The binder covers a mostly helical face of its target, a bacterial Antitoxin SocA-like Panacea domain-containing protein. Hydrophobic side chains from neighbouring helices form a patch there, flanked by several glutamates and by a short strand near the C-terminus.

Target sequence: MEKINSYDYKATDIANWFLCHIDRDAGDSITHLKLQKLLYYAQAWCIVLSGKSLFEDDFEAWSHGPVLPGIYHDYKHFGFEALPSCDCINNIEEEVENILDEVRRVYGEKSAKYLEELTHHEAPWIEARNGLPLEVRCSNIISKENMLRFYSEMLQENEG

The binder is a nanobody (VHH) with this starting sequence: QLQLVESGGGLVQPGGSLRLSCAASGFTFNIAYMAWVRQPHGKGLEYIATIGLSRGDSLYSDSVKGRFTISRDNAKNTLYLQMNSLKPEDTAMYYCARLSLGSSGRLGAYKGQGTQVTVSS

Computed backbone of the complex, before any changes:
Amino acid sequence: MEKINSYDYKATDIANWFLCHIDRDAGDSITHLKLQKLLYYAQAWCIVLSGKSLFEDDFEAWSHGPVLPGIYHDYKHFGFEALPSCDCINNIEEEVENILDEVRRVYGEKSAKYLEELTHHEAPWIEARNGLPLEVRCSNIISKENMLRFYSEMLQENEG
Amino acid sequence: QLQLVESGGGLVQPGGSLRLSCAASGFTFNIAYMAWVRQPHGKGLEYIATIGLSRGDSLYSDSVKGRFTISRDNAKNTLYLQMNSLKPEDTAMYYCARLSLGSSGRLGAYKGQGTQVTVSS
């Protein structure tokens, strides 16, 4: 695969989009762990659908699934609590917002634990772990190329 | 109704060129994520190239990089694949696809009927 170019978003811009676009009146919430998984899938599907990543930041293959260390630092003090709402970011391009909406639709109703388990069975995280046992901590990078390869290969042959 | 109609395939010698076209209808083309995929006989689908919306960002698999060029004409609702330096291993049914994220978290692709490309002496 050729080098994957990036949009100019900060990871926090995308995080804030998710925090702003959940239906809190219906009882929906996002914990830090769930936010990390939503960001991961947003990045993966942006690469697959548009050919560009959302941001240059790399996910690391932590024990509980893919994590952006910078986002971890920003939100770790909330522990397991639901994250608060924030001001909506209005600078997200329509084509990217459409991808974020689809990611929210597909993954947003899943629990953080479900999403963690899903990533544990997918090649990008598994390959970055490089054989380490689940309990062993690492900061190994989950490559954007592996994300593209894996999620592109999930293509349905007979869908039309 | 959503329709994708591929054309431009055929028999070509190694080193030759072909230009595939895909006429799209039944959806708003200029905001759709589009790709070319291929299926060699008896094998699964292979991603070839994806083109971003409106501005021509593109991404290619390693097997075709530097030889194939994806492009789109939003005014004509048409997707193209220029294939140069063709090799026997490029022999496959080629499909235009509209990409989406399926509700099961799998890549959804609405494909047309396909156009056969055969690269042979």

Residues are numbered sequentially along each chain, not by an antibody scheme. None of these binders has been made or assayed, so all structures and binding effects are predictions. Each step edits the baseline, the best design so far, and is compared with it.

## Step 1: Position 33

Y33I, in the binder's CDR1, is predicted to be very harmful. In the baseline, Y33 rests against target L49 and I99 and donates a hydrogen bond to the backbone of target E95. With isoleucine, the binder cannot be placed reliably. A shorter side chain without a hydroxyl probably cannot serve both the hydrophobic surface and the backbone beside it. Y33 stays.

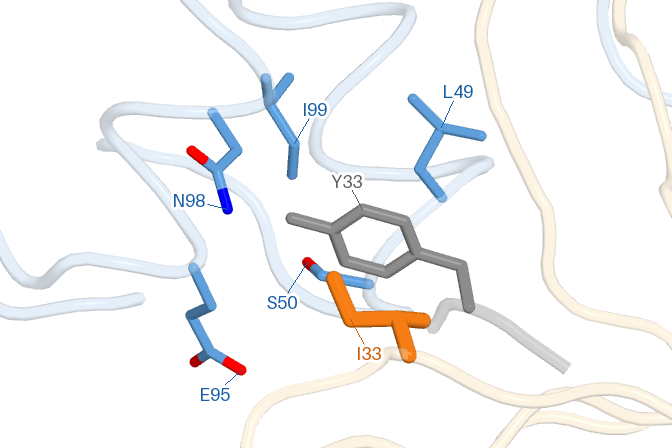
Y33I beside target L49, E95 and I99, with the old side chain gray, the new one orange and target residues blue. Dashes in these pictures mark polar contacts in a single prediction; a bond that most other predictions lack is treated as absent in the text.

## Step 2: Position 99

L99F, near the start of CDR3, makes the design far less likely to bind, by the model. The leucine only grazes target V48, L49 and L155, and the variant has no dependable bound arrangement. Light contact need not mean spare room: a rigid ring may crowd the target or the binder's own loop. The edit is dropped.

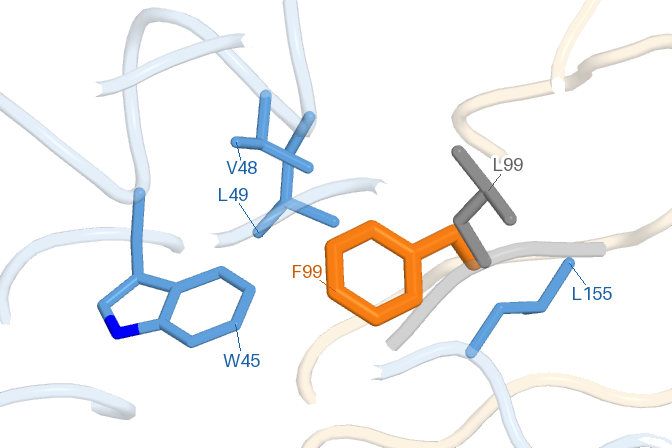
L99F laid onto the baseline's pose, near target V48, L49 and L155.

## Step 3: Positions 53 and 100

L53Y+S100W, in CDR2 and CDR3, is predicted to be very helpful. Like the leucine, binder Y53 lies against target E95, but it adds a backbone hydrogen bond to that residue. Position 100 only skims target L49, before and after. Binder S54 now also meets E95, and binder R55 forms a salt bridge with target E93, although it approaches the like charge of target K52. Binder V37 loses touch with target L155.

The gains cluster in CDR2, which suggests that this loop sits better against the acidic patch, but neither edit is tested alone. Both enter the baseline.

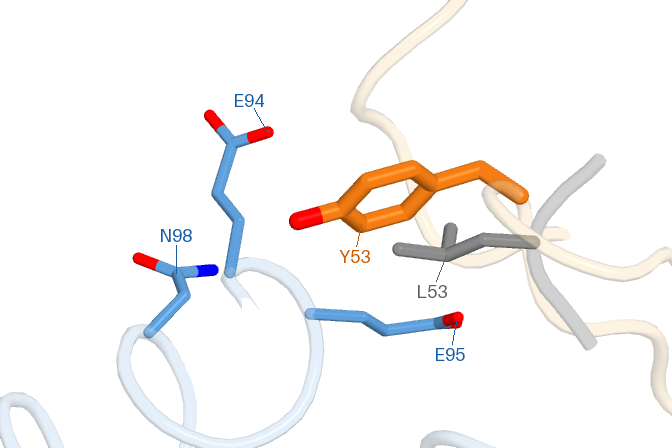
L53Y with target E94, E95 and N98.

## Step 4: Position 107

With L107K in CDR3, the model makes binding much less likely. Binder L107 nestles among target W45, V48, S152 and L155, while its backbone pairs with those of target M154 and Q156. Lysine keeps W45 and S152 and bonds to the S152 backbone, but loses the rest. The likely problem is that a charge is costly to bury in such a hydrophobic site. Leucine is retained.

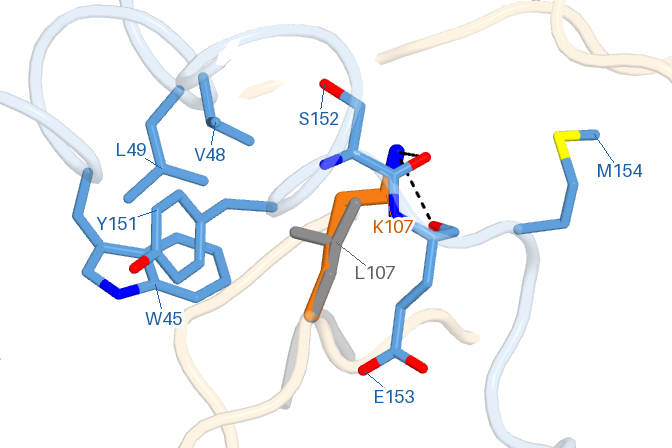
L107K among target W45, V48, S152 and M154.

## Step 5: Positions 100 and 102

The CDR3 pair W100T+G102S is predicted to be helpful. Threonine gives up the tryptophan's faint contact with target L49, and serine, like glycine, only brushes target R105 and V106. In CDR2, binder R55 gains contact with target Y7 and backbone hydrogen bonds to target K52 and E95, while binder D57 loses its salt bridge to K52.

Contacts at the edited sites do not explain the gain, though a large aromatic at position 100 is evidently dispensable. Both edits are carried forward.

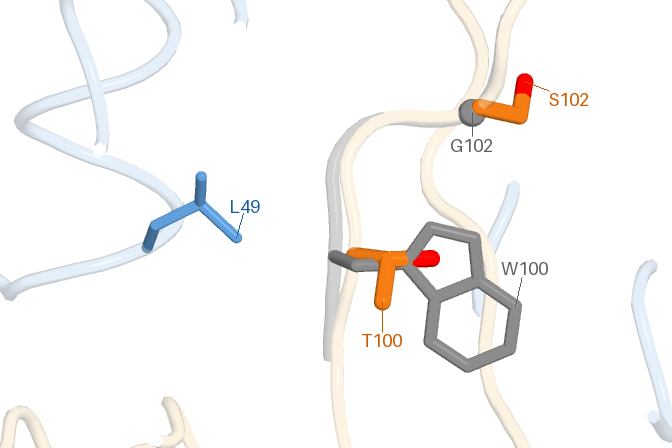
W100T+G102S, shown with target L49.

## Step 6: Position 105

G105D, also in CDR3, is predicted to do severe harm. The glycine sits just within reach of target W45, V106 and Y107, and aspartate leaves no trustworthy model of the complex. A carboxylate may be unwelcome beside these largely nonpolar side chains, or the loop may need a backbone shape that glycine adopts easily. The baseline keeps G105.

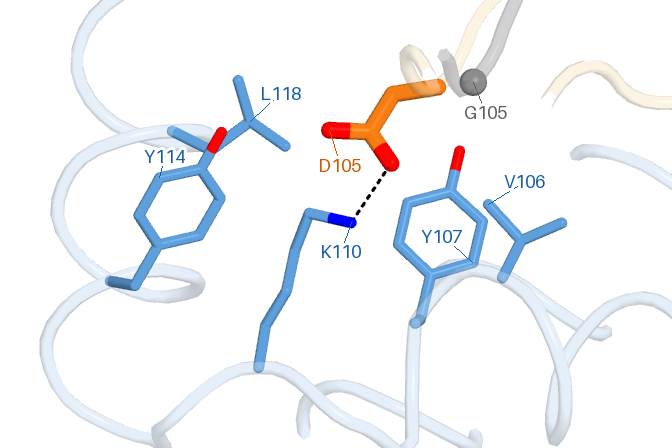
G105D near target V106, Y107 and K110.

## Step 7: Position 31

I31K, in CDR1, yields a design that is more likely to bind, by the model. Isoleucine hardly engages target E94 and N98, whereas lysine lies along E94 and forms a salt bridge with it. Other contacts are unchanged, so charge pairing is the probable benefit. Compare step 4, where lysine has no such acidic partner. K31 joins the baseline.

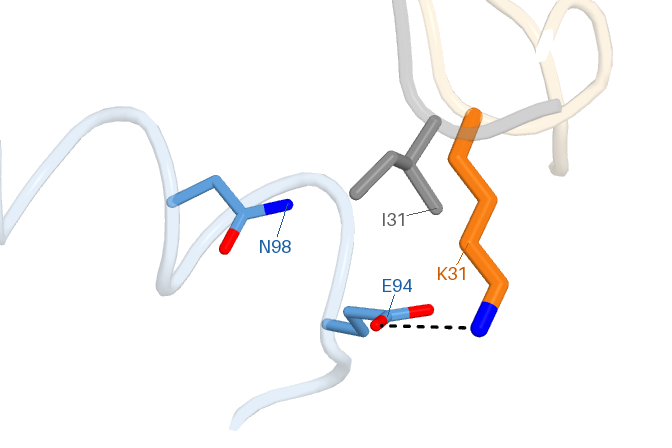
I31K with target E94 and N98.

## Step 8: Positions 52 and 55

G52V+R55Y, within CDR2, is predicted to be strongly harmful. Valine makes firmer contact with target S50 than glycine does. Tyrosine, however, finds no stable partner, giving up the arginine's salt bridge to target E93, its contact with target Y7 and its backbone hydrogen bonds to target K52 and E95. Binder Y33 and Y53 also lose interactions with E95.

Although binder D57 regains its salt bridge to K52, the loop appears poorly seated. Either edit could be responsible, and neither is kept.

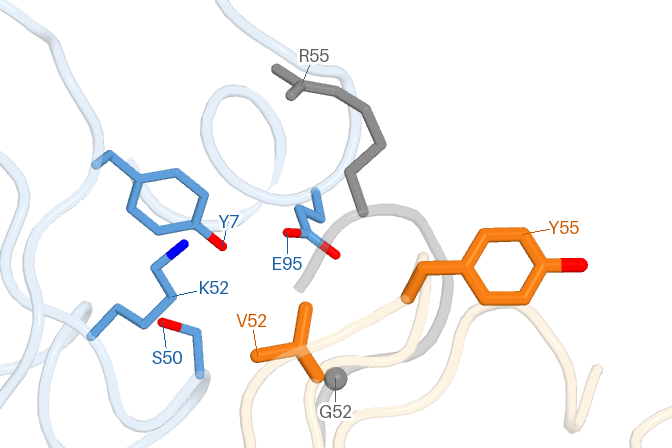
G52V+R55Y near target Y7, S50, K52 and E95, with the old binder laid onto the new pose.

## Step 9: Positions 52 and 55 again

G52Q+R55G is predicted to be harmless, leaving the design about level with the baseline. Glycine loses the arginine's contacts, but binder Q52 hydrogen-bonds to target Y7 and leans on target K52. In the framework, binder Y47 gains target V48 and L148, and binder L45 shifts from target L155 and E157 to M154.

Glutamine plausibly takes over part of the arginine's role, so R55 is replaceable in this setting. With no clear gain, the baseline stands.

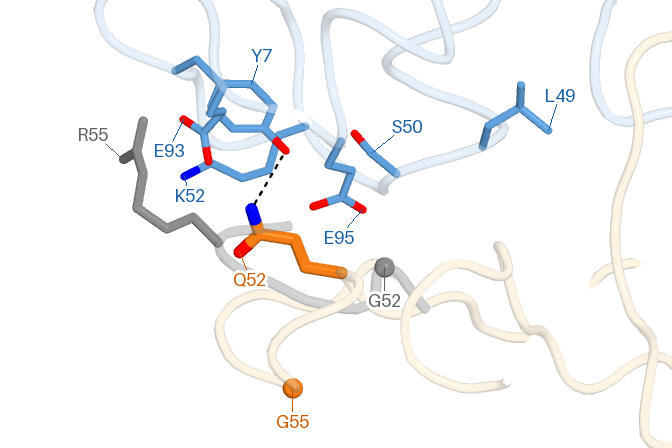
G52Q+R55G with target Y7, K52, E93 and E95.

## Step 10: Position 57

After D57L in CDR2, the nanobody is far less likely to bind, by the model. Aspartate hydrogen-bonds to target N5, pairs backbone to backbone with target S50 and touches target G51 and K52. Leucine retains only K52, and binder R55 and G56 lose their backbone hydrogen bonds to the target. The small polar residue seems to hold its neighbours in place as well as itself. D57 remains.

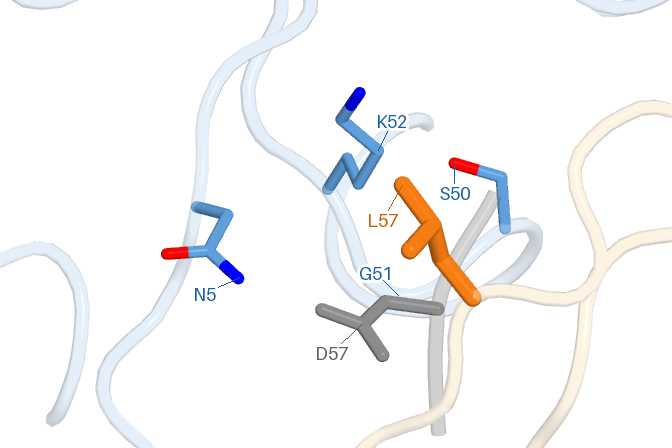
D57L beside target N5, S50, G51 and K52.

## Step 11: Position 53

The CDR2 edit Y53T is predicted to be harmful. In this baseline, the tyrosine covers target E95, makes a backbone hydrogen bond to it and also bonds to target N98. Threonine offers only a hydrogen bond to E95. Binder K31, S54 and R55 lose their packing with target E94, E95 and Y7, respectively.

This single edit supports a role for tyrosine itself, probably through its broad ring and long polar reach. Y53 is kept.

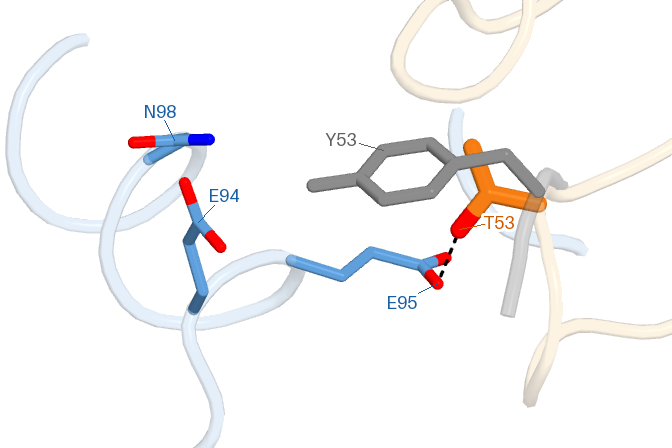
Y53T with target E94, E95 and N98.

## Step 12: Positions 53 and 107

Y53N+L107F, spanning CDR2 and CDR3, makes binding much less likely in the model. It replaces both the tyrosine on target E95 and N98 and the leucine among target W45, V48, S152 and L155. No reliable complex emerges, so the new contacts are unknown. Asparagine may be too short or phenylalanine too bulky, but their effects cannot be separated. The pair is set aside.

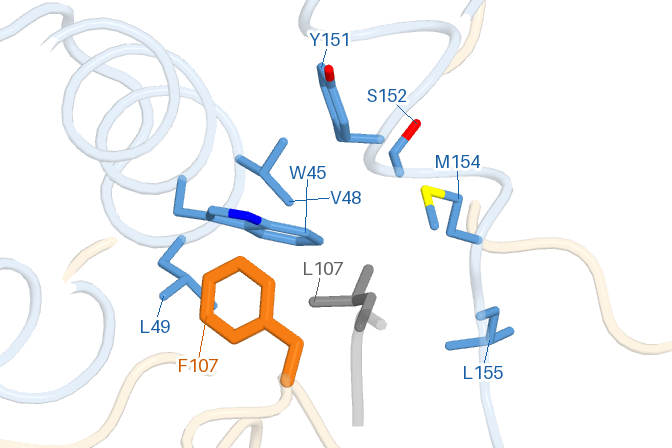
L107F laid onto the baseline's pose, among target W45, V48, S152 and L155.

## Step 13: Positions 55 and 101

R55L+L101M, in CDR2 and CDR3, is predicted to be harmful. Binder L55 preserves the backbone hydrogen bonds to target K52 and E95, but loses target Y7 and trades the salt bridge with target E93 for simple contact. Binder M101 keeps the leucine's partners, target W45, E102, V103, R105 and V106, and adds L49.

The missing charge pair may contribute, as may packing lost by binder Y33 and L45. Methionine could also carry a cost despite its added contact. Neither edit is adopted.

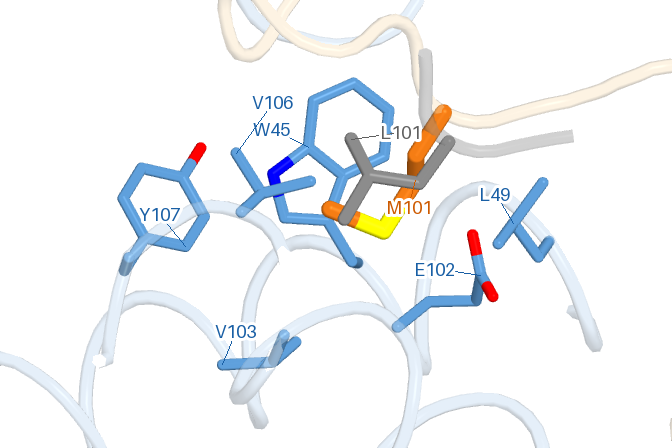
L101M among target W45, L49, E102, V103 and V106.

## Step 14: Positions 58 and 104

S58G+S104D, at the end of CDR2 and within CDR3, is predicted to be roughly neutral. Glycine loses a marginal contact with target E2, and aspartate loses the serine's hydrogen bond to target Q156. Around CDR2, binder T50, G52 and S54 gain hydrogen bonds to the target while R55, G56 and D57 lose some. These changes may offset one another, and neither serine looks essential. The baseline is unchanged.

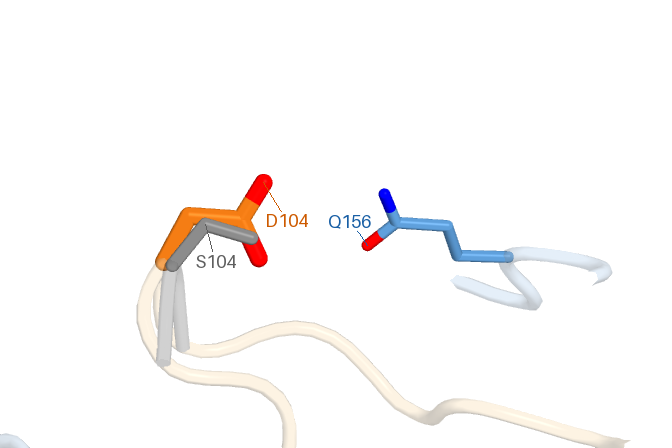
S104D beside target Q156.

## Step 15: Positions 33 and 110

Y33E+Y110S, in CDR1 and at the end of CDR3, leaves the design less likely to bind, by the model. Glutamate still meets target L49 and E95, but loses target S50, I99 and the hydrogen bond to the E95 backbone. It also puts a negative charge beside E95. Serine retains little of the contact that binder Y110 makes with target N158. Repulsion and reduced packing are both plausible causes, and both tyrosines stay.

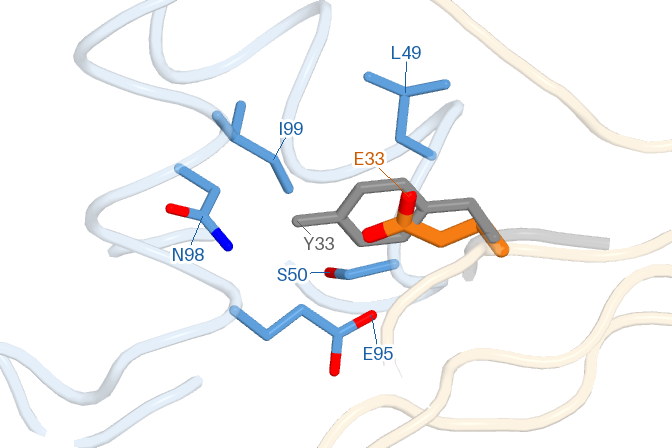
Y33E with target L49, S50, E95 and I99.

## What this target wants

The best design in the series is the baseline from step 7, which is far more likely to bind than the start, by the model. It differs from the start by I31K+L53Y+S100T+G102S.

Its sequence: QLQLVESGGGLVQPGGSLRLSCAASGFTFNKAYMAWVRQPHGKGLEYIATIGYSRGDSLYSDSVKGRFTISRDNAKNTLYLQMNSLKPEDTAMYYCARLTLSSSGRLGAYKGQGTQVTVSS

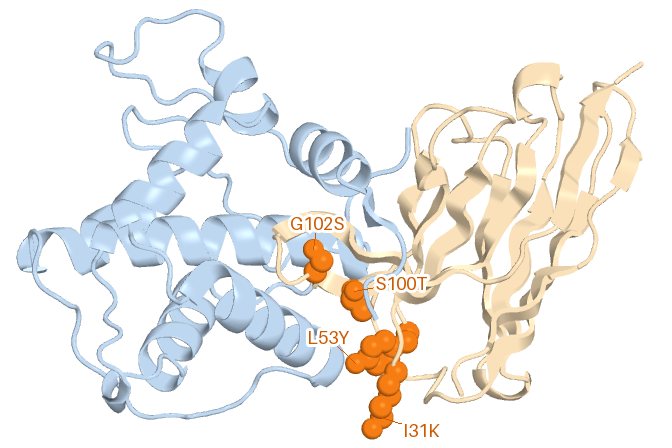
The whole final complex, with the target pale blue, the binder pale orange and the side chains that differ from the start as orange spheres.

On the hydrophobic patch around target W45, V48 and L49, the predictions favor leucines at binder positions 99, 101 and 107, with glycine at 105. Binder Y33 links this patch to the backbone of target E95, and the end of CDR3 pairs with the target backbone from M154 to N158.

Along the acidic stretch, target E93 to E95, they favor lysine at binder position 31, tyrosine at 53 and a CDR2 backbone positioned for hydrogen bonding, supported by aspartate at 57. Arginine suits position 55, although Q52 with G55 does about as well. Binder positions 58, 100 and 104 appear more permissive.

The predictions argue against charge at binder positions 105 or 107, extra bulk at 99, shorter replacements for the tyrosines at 33 and 53, and a hydrophobic residue at 57.